Antibody Fv design against a Gemmatimonadota HEAT repeat protein

The target is a HEAT repeat domain-containing protein from a Gemmatimonadota bacterium, and the sequence used here may be just one domain of it. The site is a mostly helical surface toward its C-terminal end.

Target sequence: MSRAFIKEDHDEPTPKYQLPDPESSYYKEAAAWALIQGADQGDSRSAELATSYRWGDPTLASCVLSILKEAETSGEDRVAQLARRFLKATRQSESP

Starting antibody Fv: VH: QVQLQQSRAELARPGASVKMSCKASGYPLPDYYMQWVKQRPGQALEWIGYIDMDDLEIKNNQKFKDKATLTADKSSSTAYMQLSSLTSDDSAVYYCARENFIYEYWGQGTTLTVSS VL: DIVLTQSPAILSVTPGDSVSLSCRASQSVLKFLHWYQQRSHESPRLLITYAPHLMSGIPSRFSGNGSGTDFTLNINSVETEDFGMYFCQQTLSLPWTFGGGTKLEIK

Heavy-chain residues carry the prefix H:, light-chain residues carry L:, and target residues have no prefix. Numbering is sequential along each chain. All structures and binding outcomes here are computed predictions, and none comes from an assay.

The site mixes basic side chains with nonpolar patches. In the starting design, H:D52 and H:D54 form salt bridges with K88, and H:E99 forms one with R91, which also touches H:Y33, H:F101 and L:W96. H:I102 lies against L68, K69 and E72, while the light chain covers P58, A61, S62 and L65. Each variant is made from and compared with the reference, meaning the best design so far.

Variant 1. H:E99T, in CDR-H3, is predicted to bind worse than the starting design. The glutamate pairs with R91, whereas threonine is shorter and uncharged. Loss of that salt bridge is a likely cause, but the variant cannot be placed reliably on the target, so its own contacts are unknown.

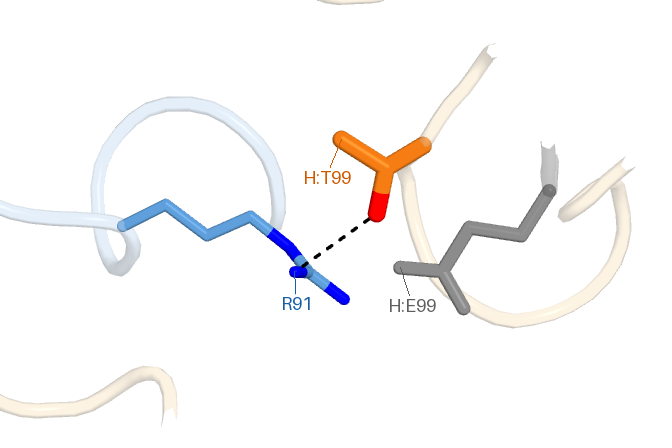
H:E99T beside target R91, with the old side chain in gray, the new one in orange and the target in blue. These views use one predicted model apiece and draw its polar contacts as dashes; the description keeps to bonds found in a majority of the models.

Variant 2. L:L92I, in CDR-L3, ranks lower and is dropped. The leucine only grazes P58, and the isoleucine variant has no dependable pose. Branching closer to the backbone might disturb the loop, but so faint a contact does not explain the result.

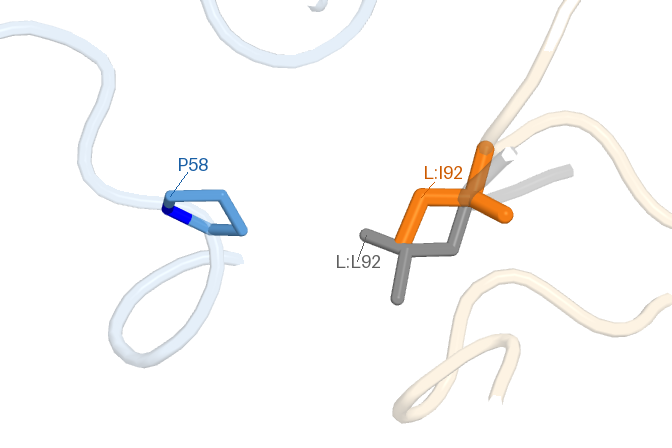
L:L92I with target P58.

Variant 3. L:S93G and L:L94I, made together in CDR-L3, leave the ranking about the same. Neither serine nor glycine at L:93 holds a contact with the target. L:L94 rests against E94, and the isoleucine gives that up, which suggests that this contact matters little. The reference is unchanged.

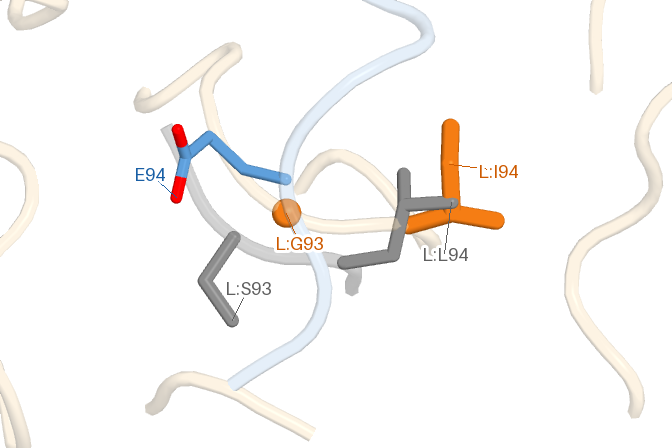
L:S93G and L:L94I with target E94.

Variant 4. L:P52S, in CDR-L2, is predicted to be harmless but brings no gain and is not kept. Neither residue engages the target steadily. Elsewhere, H:E99 adds packing against R91, while H:F101 leaves R84 and L:H53 loses its hydrogen bond to S62. These changes may be minor or may offset one another.

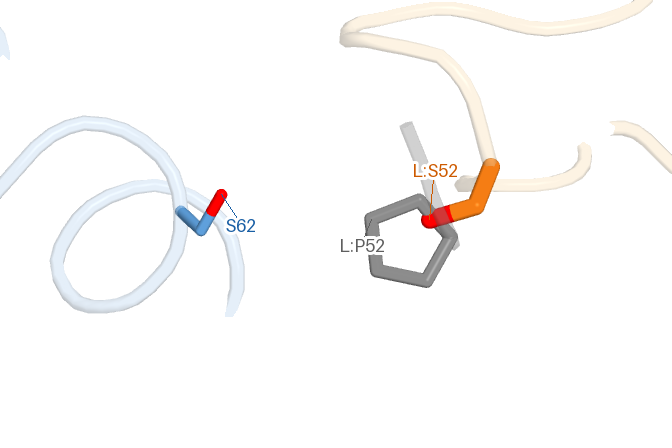
L:P52S with target S62.

Variant 5. With L:L94Y, the design ranks about level with the reference. Tyrosine lies against E94 as leucine does, but the pose shifts. H:P28 and H:Y32 reach R84, H:F101 leaves R84 and K88, H:I102 leaves L68, and H:R98 comes near the similarly charged K69. Leucine stays at L:94, a position that appears to tolerate both aliphatic and aromatic side chains.

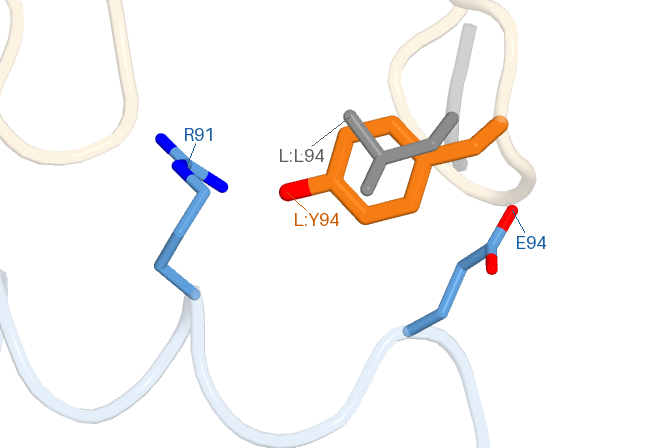
L:L94Y with target R91 and E94.

Variant 6. L:H34Y in CDR-L1 and L:T49E in the framework together make no clear difference to the ranking. Both residues at L:34 merely brush R91. At L:49, a marginal contact with L65 gives way to a salt bridge with K69. H:Y32 and H:N100 also pick up R84, and H:N100 meets K88, but H:F101 loses both and H:I102 loses E72. A new charge pair evidently need not improve the whole interface, and neither edit is carried forward.

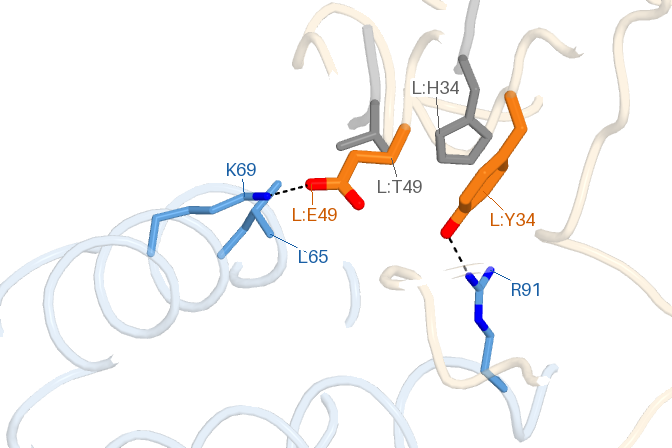
L:H34Y and L:T49E with target L65, K69 and R91.

Variant 7. H:E99D in CDR-H3, combined with L:W96F in CDR-L3, is predicted to bind better and becomes the reference. The shorter acid keeps the salt bridge to R91, and the smaller ring stays against R91 while also reaching E94. The pose shifts, bringing H:Y50 onto R91, moving H:I102 from L68 and E72 to L65, and taking H:F101 off R84. The groups around R91 may fit it more comfortably, but this comparison cannot assign the gain to either edit.

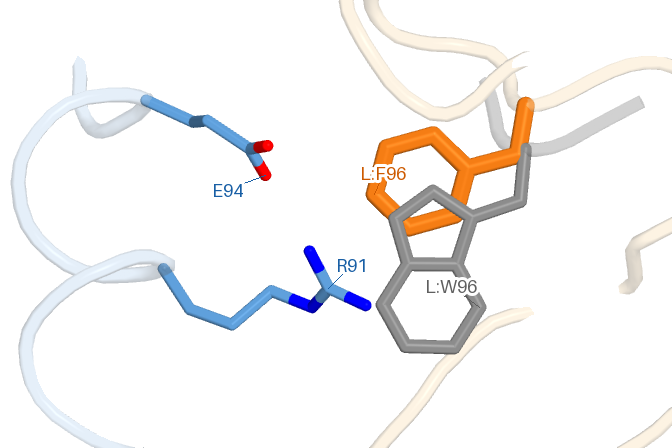
L:W96F with target R91 and E94.

Variant 8. H:Y50F, in CDR-H2, ranks much like the new reference and is not adopted. Without its hydroxyl, the ring no longer stays in contact with R91, while H:F101 gains a contact with L65. The tyrosine's contact with R91 therefore seems dispensable.

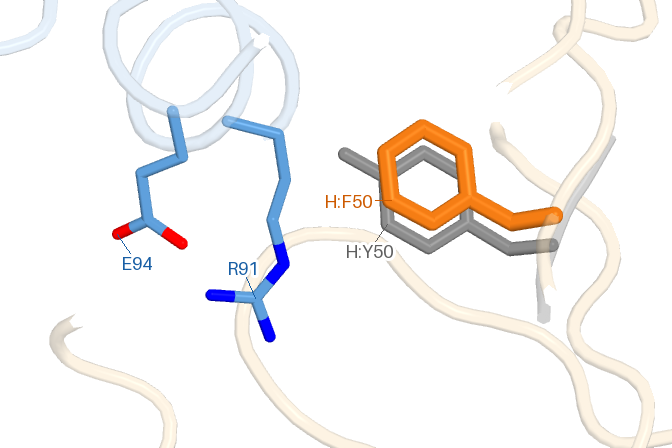
H:Y50F with target R91 and E94.

Variant 9. The pair H:P28T in CDR-H1 and H:N100D in CDR-H3 is predicted to be neutral. Threonine gives up the proline's packing against R84, and H:100 trades glancing contacts with L68 and L87 for an equally faint one with R84. As the pose shifts, the salt bridge from H:D31 to R84 is lost and H:Y50 leaves R91. In exchange, L:Y50 meets A61 and H:I102 moves from L65 back to L68 and E72. The added acid forms no salt bridge, and the reference stands.

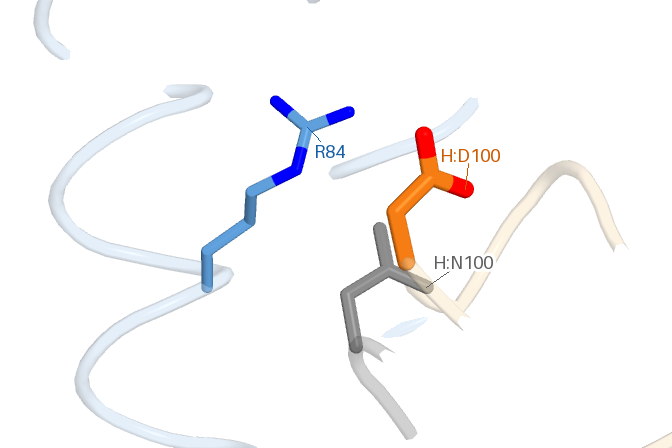
H:N100D with target R84, the old binder laid onto the new pose.

Variant 10. L:K31E, in CDR-L1, ranks far higher and is carried forward. The lysine has no lasting target contact, whereas the glutamate sits against S62. Nearby, L:H53 gains hydrogen bonds to the side chain and backbone of S62 and L:Y50 settles on A61, although H:Y50 leaves R91. The glutamate makes no salt bridge, so the benefit plausibly comes from closer seating of the light chain on this helix. Removing a positive charge opposite a generally basic site may also help.

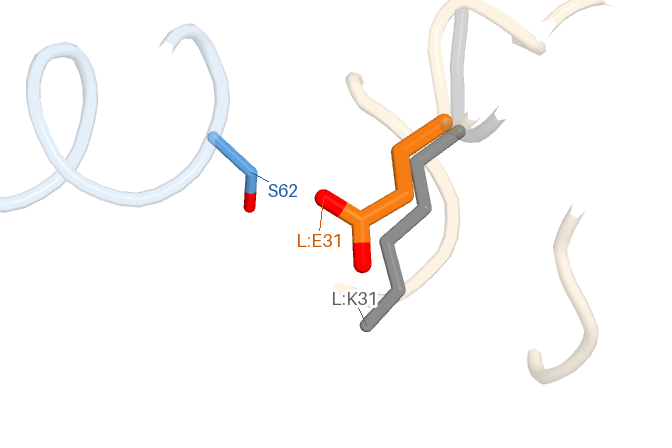
L:K31E with target S62, the old binder laid onto the new pose.

Variant 11. H:F101I in CDR-H3 and L:F32I in CDR-L1 are jointly predicted to be harmful. H:F101 spans L87, K88 and R91, but isoleucine reaches only L87. Likewise, L:F32 covers P58 and A61, and isoleucine retains only P58. L:E31 also leaves S62, and L:H53 loses S66 and its hydrogen bond to the S62 backbone. Broad rings probably cover these helical surfaces better than compact branched side chains, though the two edits cannot be judged separately. Both phenylalanines stay.

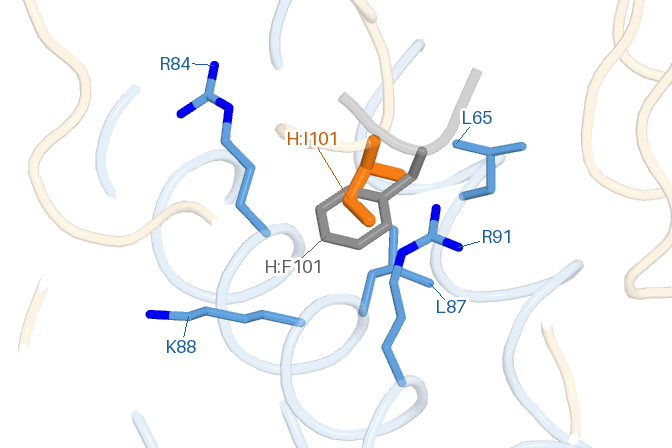
H:F101I with target L65, R84, L87, K88 and R91.

Variant 12. Combining H:D31W in CDR-H1 with L:T91R in CDR-L3 gives a design that ranks worse and is set aside. Tryptophan replaces a salt bridge to R84 with packing along R84, R85 and K88. L:T91 has no regular target contact, and the arginine puts a positive charge close to target R91. H:I102 gains E72, but L:E31 and L:H53 lose the same contacts as in variant 11. Charge repulsion, the missing salt bridge and the looser light chain could each contribute.

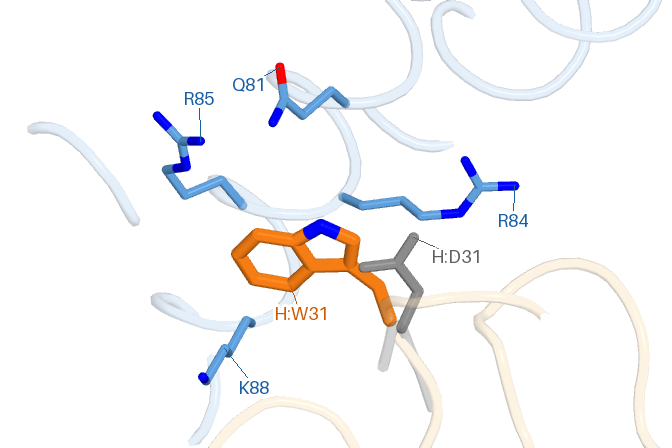
H:D31W with target Q81, R84, R85 and K88.

Variant 13. H:D99E, which restores the starting residue, is predicted to be helpful and gives the next reference. Either acid pairs with R91, but with glutamate H:Y50 regains R91 and H:I102 regains E72. The extra methylene may let the salt bridge form while neighbouring residues sit closer to the target. This hints that L:W96F drives the gain in variant 7, although that edit is never tested alone and L:K31E has since changed the background.

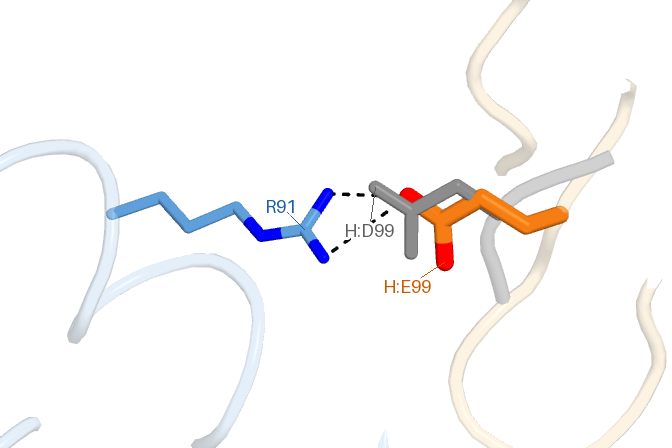
H:D99E with target R91.

Variant 14. L:L30A, in CDR-L1, is predicted to bind far worse. Leucine covers P58 and T59, whereas alanine holds neither, and the adjacent L:E31 loses S62. A new salt bridge from H:D55 to K88 does not make up the difference. The leucine, which is retained, appears to be a nonpolar anchor for this loop.

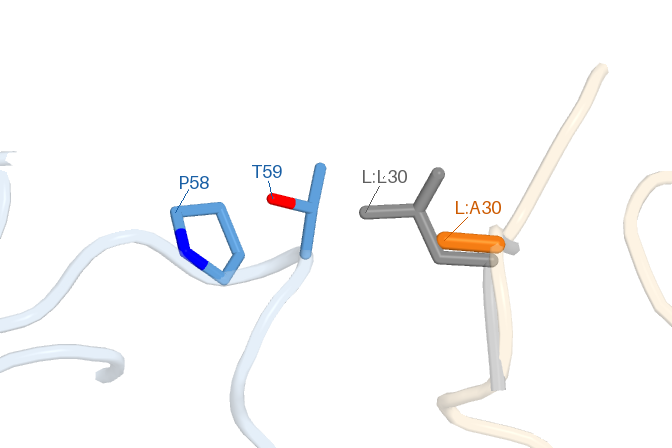
L:L30A with target P58 and T59.

Variant 15. H:D31N, in CDR-H1, leaves the ranking essentially unchanged and is not kept. In this reference the aspartate no longer holds R84, and asparagine finds no steady partner either. H:D55 gains a salt bridge to K88 without evident benefit. The charge at H:31 seems unnecessary in this background.

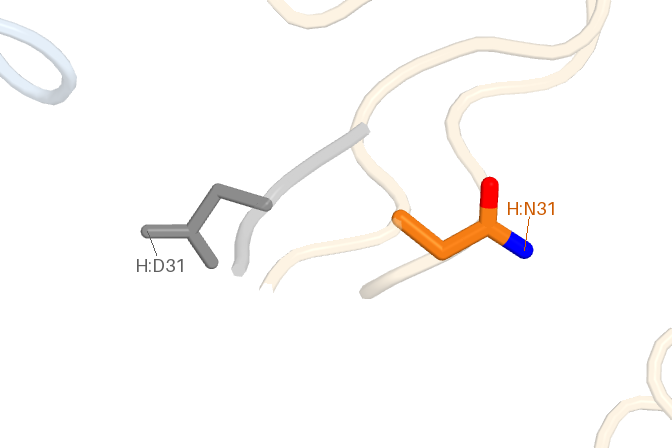
H:D31N, with the old binder laid onto the new pose and no target residue near enough to draw.

The best design overall is variant 13, which ranks far higher than the start and has a confidently predicted interface. Because H:99 returns to glutamate, it differs from the start only by L:K31E and L:W96F.

Final design: VH: QVQLQQSRAELARPGASVKMSCKASGYPLPDYYMQWVKQRPGQALEWIGYIDMDDLEIKNNQKFKDKATLTADKSSSTAYMQLSSLTSDDSAVYYCARENFIYEYWGQGTTLTVSS VL: DIVLTQSPAILSVTPGDSVSLSCRASQSVLEFLHWYQQRSHESPRLLITYAPHLMSGIPSRFSGNGSGTDFTLNINSVETEDFGMYFCQQTLSLPFTFGGGTKLEIK

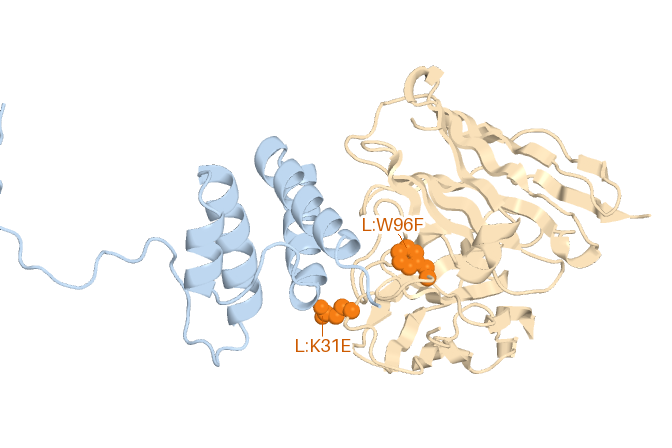
The whole final complex, with the target in pale blue, the binder in pale orange and the side chains changed by L:K31E and L:W96F as orange spheres.

On the basic part of this target, the predictions favor acids flanked by aromatic rings. H:D52 pairs with K88 and H:E99 with R91, while H:Y33 and H:F101 lie against R91 and H:F101 extends over L87 and K88. At H:99, glutamate is preferred to aspartate in the final background. Phenylalanine is the likely preference at L:96, although it is not among the final design's steady contacts. H:I102 supplies an aliphatic side chain against L65, L68, K69 and E72.

Along the stretch from P58 to K69, the predictions favor a closely seated light chain. The clearest single-edit evidence supports a sizeable nonpolar residue, leucine, at L:30 and glutamate over lysine at L:31. The rings of L:F32 and L:Y50 cover the adjoining surface, and L:H53 hydrogen-bonds to S62. L:52, L:93, L:94 and H:50 tolerate the edits tried, as H:31 does asparagine. The predictions argue against shrinking L:L30, replacing the acid at H:99 with threonine, or putting isoleucine at L:92. On the weaker evidence of paired edits, they also disfavor losing the rings at H:101 and L:32, and combining a bulky H:31 with a positive charge beside target R91.